Changing a minibinder against the endodeoxyribonuclease RusA

The target was the crossover junction endodeoxyribonuclease RusA from an uncultured Caudovirales phage.

Target sequence: MTSKTLTLQVPFPPSVNTYWGFQGSHRFLTSKAKEFKTNCAAVFLSSRHRGFGTDRLQVRIELYMPDRRVRDVDNYAKSLLDALCQAGVFDDDGQIDELTLVRKELWKGGKTIVHIQPMTCQQSITQA

Starting binder sequence: HRRRRRRLLRNYPETLTFRRDADGDWSLVFAFLDSRDRELRRRVLRRAARILRRLFRRRKRRQ

Predicted starting complex, target first:
């Protein structure tokens, strides 16, 4: 099974703190989360990529921050990965064996570039 | 409310790479921080374990 590298440009993700809302102890998706998931699905569909099926994956997430506020990159990575999984880019985020998180320069409104490809042969350190 | 600590704003380049080994355990395998602040560098590296728990803890409950 062979899949090609996918690069997507999507909006800046909602933070994990604004991805779910709570009504008492009950959790629901916020409108920001729903909008983000819809945007990610549309971008993926437009890419014409078939998704990665059950491949083992390496993922690189480049976050262009919308402002100078204190923002830890991990607060946004979870929201992004959930949205990509729901869009069908991969079946289960358990397929990810390597994750790179990158803080990029400021960009008005923020943006995200995500690169996904099958794992290179990492366990074959010996030459073939 | 610690706003006078403005040099803690996170607009510096940062790259962290995590890799899952054959046993299913994650580790930080690469870190680049273009920061001259040693305290900030230590904080980022110390929080690597929290990053891994936050991102992946739910999907990989041990069998």
């Amino acid at each position: 099974m062979t899949s090609k590298t996918l690069t997507l440009q999507v909006p800046f993700p909602p933070s994990v703190n604004t991805y779910w809302g709570f009504q008492g102890s009950h959790r629901f998706l916020t409108s920001k989360a729903k909008e983000f998931k819809t945007n990610c699905a549309a971008v993926f569909l437009s890419s014409r990529h078939r998704g990665f099926g059950t491949d083992r994956l390496q993922v690189r997430i480049e976050l262009y921050m919308p402002d100078r506020r204190v923002r830890d990159v991990d607060n946004y990575a979870k929201s992004l990965l959930d949205a990509l999984c729901q869009a069908g880019v991969f079946d289960d985020d358990g397929q990810i064996d390597e994750l790179t998180l990158v803080r990029k320069e400021l960009w008005k409104g923020g943006k995200t570039i995500v690169h996904i490809q099958p794992m290179t042969c990492q366990q074959s350190i010996t030459q073939a | 409310h610690r706003r006078r600590r403005r040099r803690l704003l996170r607009n510096y380049p940062e790259t962290l790479t995590f890799r899952r080994d054959a046993d299913g355990d994650w580790s930080l395998v690469f870190a680049f921080l273009d920061s001259r602040d040693r305290e900030l560098r230590r904080r980022v590296l110390r929080r690597a374990a929290r990053i891994l728990r936050r991102l992946f803890r739910r999907r990989k409950r041990r069998q």

All structures and effects on binding were predicted by computer rather than measured.

Trial 1. The starting design served as the reference, meaning the best design so far. L16F changed a leucine in the binder's first strand whose backbone hydrogen-bonded to that of target L101. The variant was predicted to bind more avidly and became the reference. F16 kept that bond and met target V73, while binder N11 eased away from target R68. A larger, wholly nonpolar side chain probably suited this hydrophobic spot.

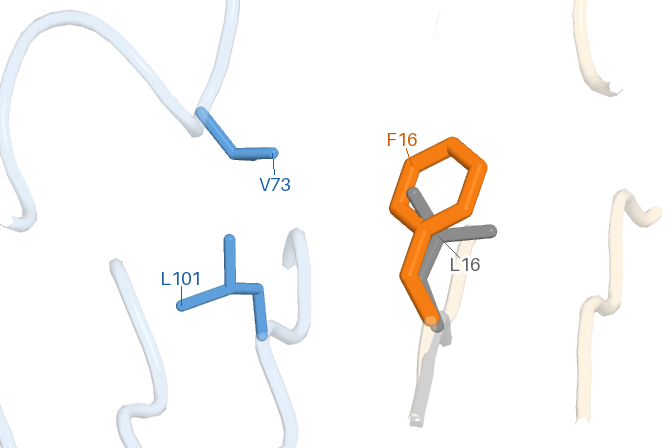
L16F beside target V73 and L101, with the old side chain gray, the new one orange and target residues blue. Each close-up shows one of several predicted models, with close polar atoms joined by dashes; the discussion ignores those that don't recur across predictions.

Trial 2. F18Q changed a residue farther along the strand, which paired through its backbone with target L99. Afterward, predicted affinity was far lower than the reference's, and F18 stayed. The variant could not be placed reliably on the target, so its contacts were unknown. Polar glutamine may have removed hydrophobic support for the paired strands.

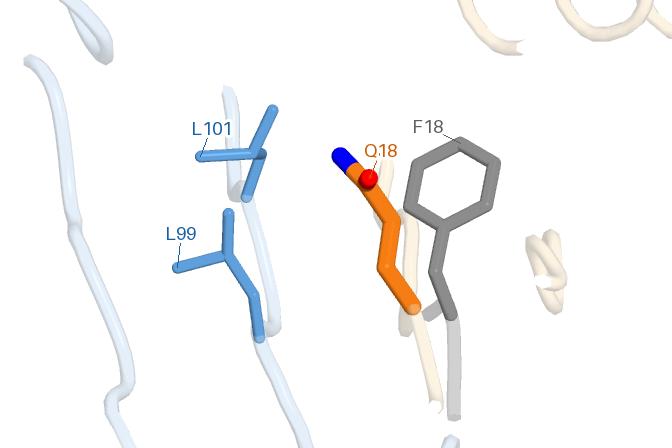
F18Q with target L99 and L101.

Trial 3. Here F16D and L55I were examined together. Binder F16 touched target V73 and paired with L101, while L55, in the binder's second helix, rested against target A77 and K78. Predicted binding was greatly diminished, and neither change was kept. No dependable model of the complex emerged. A charge beside nonpolar residues could be costly, as could a beta-branched residue in a helix, but the effects were not separated.

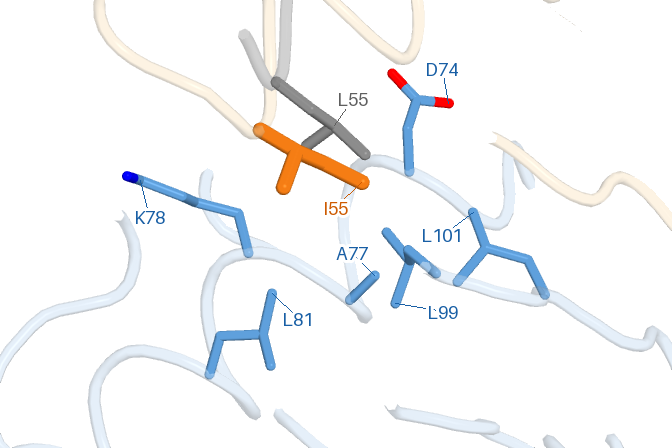
L55I with target D74, A77, K78, L81, L99 and L101.

Trial 4. N11H changed a binder loop residue that only grazed target R68. The computed verdict was a roughly equivalent binder, and the reference stood. H11 brushed target R68 and R103, which suggested that neither side chain engaged the target enough to matter.

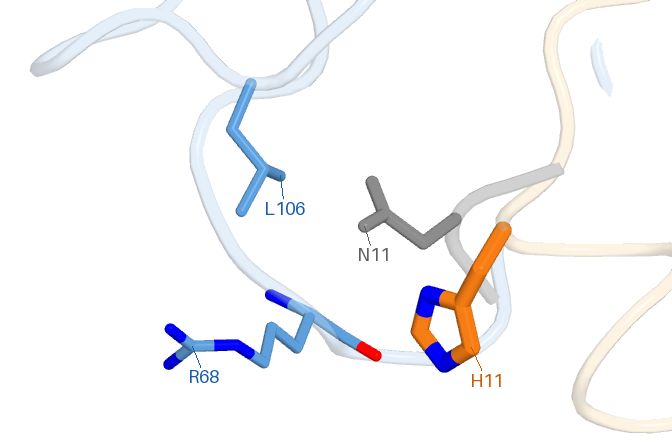
N11H with target R68 and L106.

Trial 5. T17Y and W26Y were made together. Binder T17 lay against target E98 and hydrogen-bonded to T100; W26, in the binder's second strand, covered target I96, D97 and E98. The modelled interaction suffered badly, and both were dropped. Y17 touched target E98 and T100, now hydrogen-bonding to E98, and binder R19 also leaned on E98. Y26 held only target I96, adding a hydrogen bond to its backbone. Losing the broad tryptophan ring may have hurt, though T17Y could also have contributed.

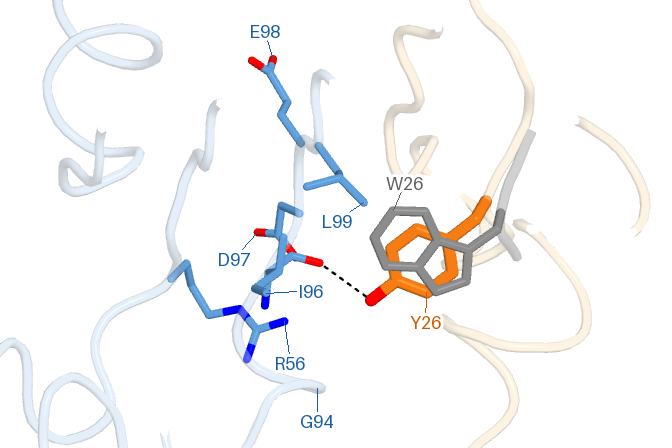
W26Y with target residues including I96, D97 and E98.

Trial 6. Y12L accompanied R20W. Binder Y12, in a loop, skimmed target R103. Binder R20 lay against target D97, forming a salt bridge and a backbone pairing, and hydrogen-bonded to the backbone of target G94 and I96, close to the like-charged R56. The variant was expected to bind far less avidly than the reference and was discarded. L12 remained peripheral, W20 retained only packing and backbone pairing with D97, and binder W26 lost target E98. The missing arginine network seemed the likelier cause, although it was not isolated.

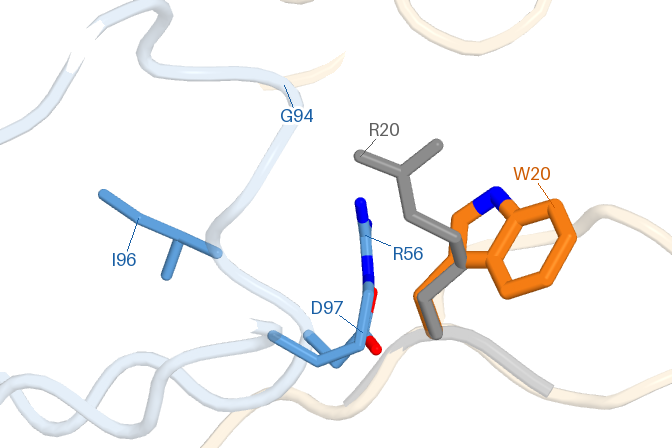
R20W with target R56, G94, I96 and D97.

Trial 7. E14Q was combined with I51H. Binder E14, in the first strand, met target R103 through backbone pairing, packing and a salt bridge; I51, in the second helix, touched target D74 and L101. After these changes predicted affinity was lower, so the reference stayed. Q14 lost only the salt bridge, while H51 hydrogen-bonded to D74 but left L101. Binder R54 lost its bonds to target D74 and N75, and binder F56 reached target D93. Either the lost charge or the disturbed helix contacts could have been responsible, on this trial's evidence.

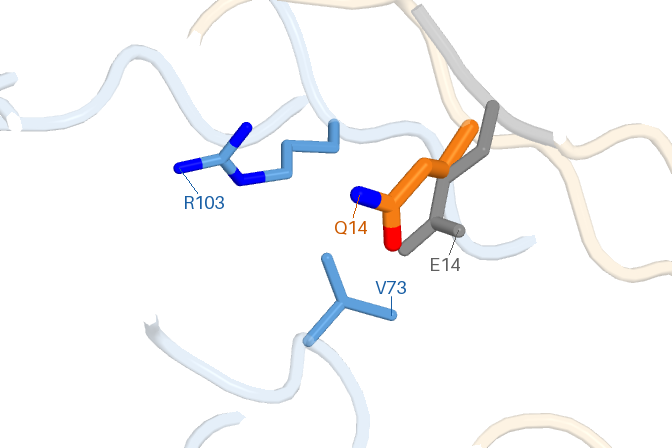
E14Q with target V73 and R103.

Trial 8. Here L55M was examined, at the binder helix position resting on target A77 and K78. Predicted binding was essentially unaffected, and leucine was retained. M55 touched the same residues, while binder R54 approached the like-charged K78. Methionine apparently supplied a comparable nonpolar surface.

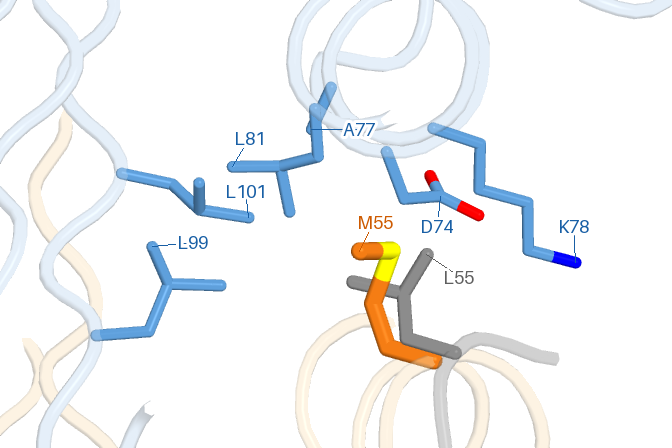
L55M with target residues including A77 and K78.

Trial 9. R50K and R54H both changed the binder's second helix. R50 formed salt bridges with target D72 and D74, while R54 bridged to D74 and hydrogen-bonded to target N75. The predicted verdict was a binder about equal to the reference, and neither was adopted. K50 scarcely reached D72, but H54 hydrogen-bonded to D74 and nestled against target D74, N75 and K78. Binder R47 also settled against D72. These contacts may have offset the lost salt bridges.

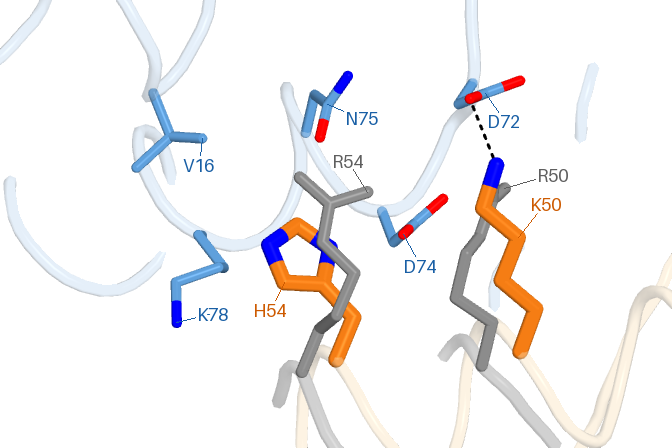
R50K and R54H with target V16, D72, D74, N75 and K78.

Trial 10. E14Q was made alone, at the binder glutamate that paired with target R103 and formed a salt bridge to it. The modelled interaction benefited, and the variant became the reference, carrying L16F and E14Q. Q14 kept the backbone bond and packing without the salt bridge, so the contacts did not explain the gain. Perhaps a neutral amide cost less to withdraw from water. The result also pointed to I51H as the liability in trial 7.

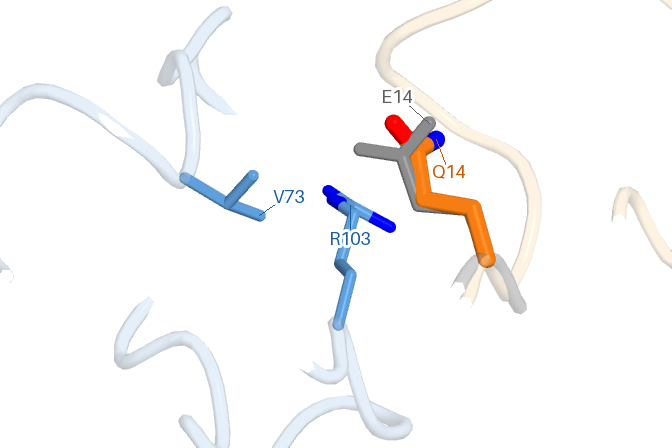
E14Q with target V73 and R103.

Trial 11. P13I came with A48G. Binder P13, in the loop before the first strand, hardly reached target R103, and A48, in the second helix, had no lasting target contact. The variant was predicted to bind more avidly, and both changes entered the reference. I13 lay against target K104, while G48 still made no consistent contact. Binder F18 gained packing with target L101, and binder R10 lost it with target V70. Replacing proline may have let the strand's entrance fit better, but neither change could be credited alone.

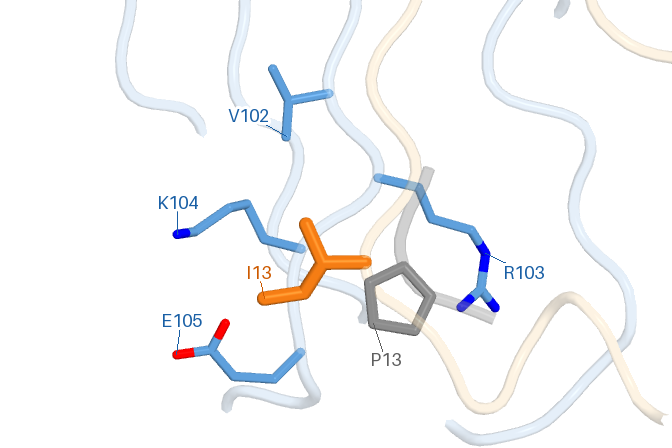
P13I with target V102, R103, K104 and E105.

Trial 12. D34T changed a binder loop residue without any persistent target contact. Afterward, computed affinity was much lower, and D34 stayed. T34 did not engage the target either; binder I13 lost target K104, and binder Y12 gained a backbone hydrogen bond to target R103. These shifts did not explain so large a loss, which might have arisen within the binder's own fold.

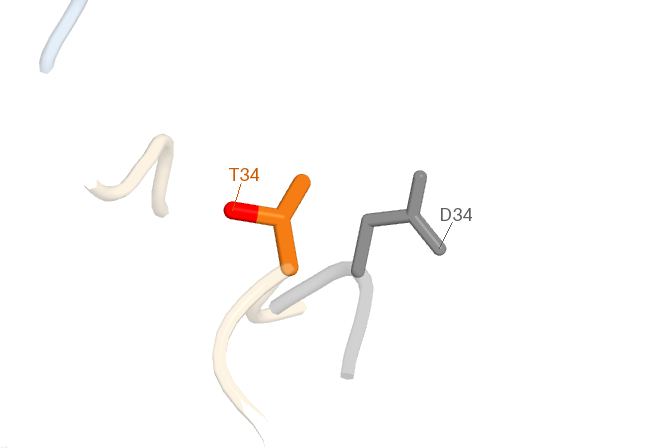
D34T, with no target residue near enough to be drawn.

Trial 13. Here W26K was examined, replacing the binder ring that spanned target I96, D97 and E98. Predicted binding was sharply diminished, and the reference stood. K26 merely hydrogen-bonded to the I96 backbone. Binder Y12 gained contacts with target R103, but binder R10, F18 and L55 lost contacts with target R103, L101 and D74, respectively. Consistent with trial 5, a hydrogen bond seemed a poor substitute for broad packing, even from a positive side chain near acidic residues.

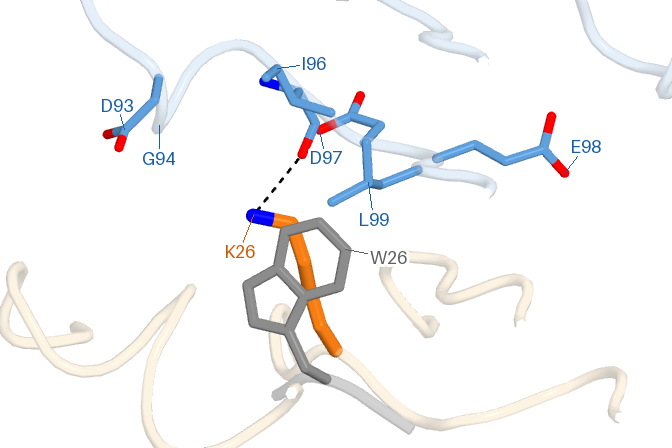
W26K with target residues including I96, D97 and E98.

Trial 14. F16Y added a hydroxyl to binder F16, whose steady contact in this reference was its backbone bond with target L101. The modelled interaction suffered greatly, and phenylalanine was kept. Y16 preserved the bond and touched target V73, yet binder I13, F18 and L55 lost their packing against target K104, L101 and D74, respectively. Reaching V73 was evidently not enough; the hydroxyl may have fitted poorly in nonpolar surroundings and shifted the binder.

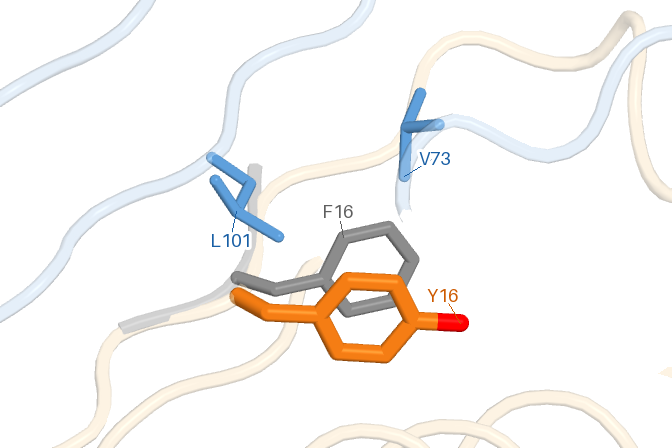
F16Y with target V73 and L101.

Trial 15. L52N changed a leucine in the binder's second helix that made no regular target contact. The variant was expected to bind much less avidly than the reference and was set aside. N52 also stayed off the target. Binder T15 lost target V102 and binder R54 lost its bond to target N75, although binder R10 and Y12 gained contacts among target R68, V70 and R103. The effect was probably indirect, since asparagine is polar and a poor helix former, and leucine may have supported the binder's core.

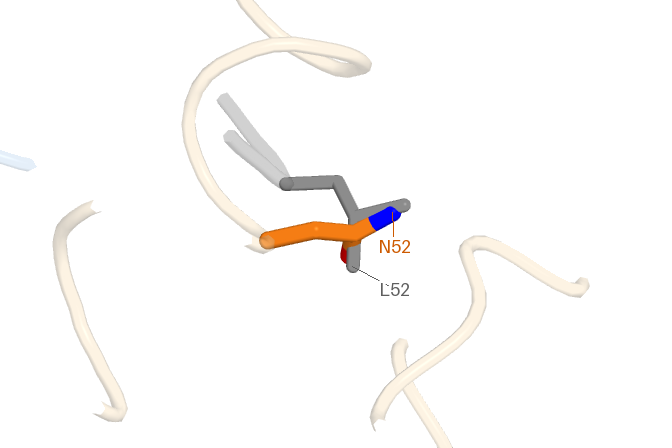
L52N, with no target residue close enough to be shown.

Trial 16. Y12H changed the binder loop residue that lightly brushed target R103. The computed verdict was an essentially equivalent binder, and the reference remained. H12 was just as peripheral; binder R10 regained target V70, while binder I13 lost target K104. These loop contacts appeared exchangeable at little cost.

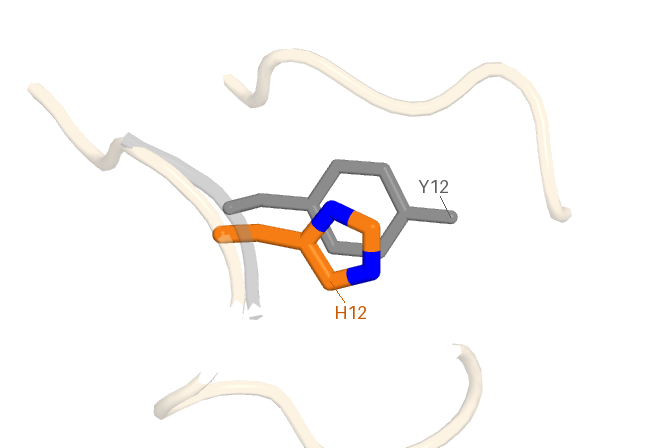
Y12H, with no target residue near enough to appear.

The best design overall came from trial 11 and carried P13I, E14Q, L16F and A48G. It was predicted to bind far better than the starting design, and its interface was modelled with confidence.

Final binder sequence: HRRRRRRLLRNYIQTFTFRRDADGDWSLVFAFLDSRDRELRRRVLRRGARILRRLFRRRKRRQ

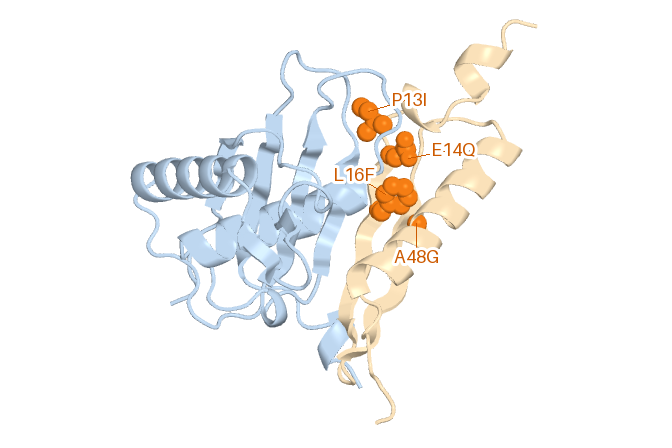
The final complex, with the target pale blue, the binder pale orange and side chains that differ from the start as orange spheres.

The predictions favored a binder strand, positions 14 to 20, paired through its backbone with target R103, L101, L99 and D97. Along it they preferred neutral glutamine to glutamate at 14, phenylalanine to leucine or tyrosine at 16, and phenylalanine to glutamine at 18. Binder T17, R19 and R20 supplied polar contacts to target T100, E98 and D97, respectively, though none was changed alone. Binder position 26 called for a broad tryptophan ring across target I96 to E98, and I13 and G48 were favored as a pair.

On the binder's second helix, the predictions favored nonpolar residues at 51 and 55, with leucine or methionine serving at 55. Arginines at 50 and 54 faced target D72 and D74, where lysine and histidine together did about as well. The changes to avoid were polar groups at binder positions 16 and 18, smaller side chains at 26, and probably histidine at 51 or loss of arginine at 20. The predictions also favored keeping binder D34 and L52, even though neither steadily touched the target.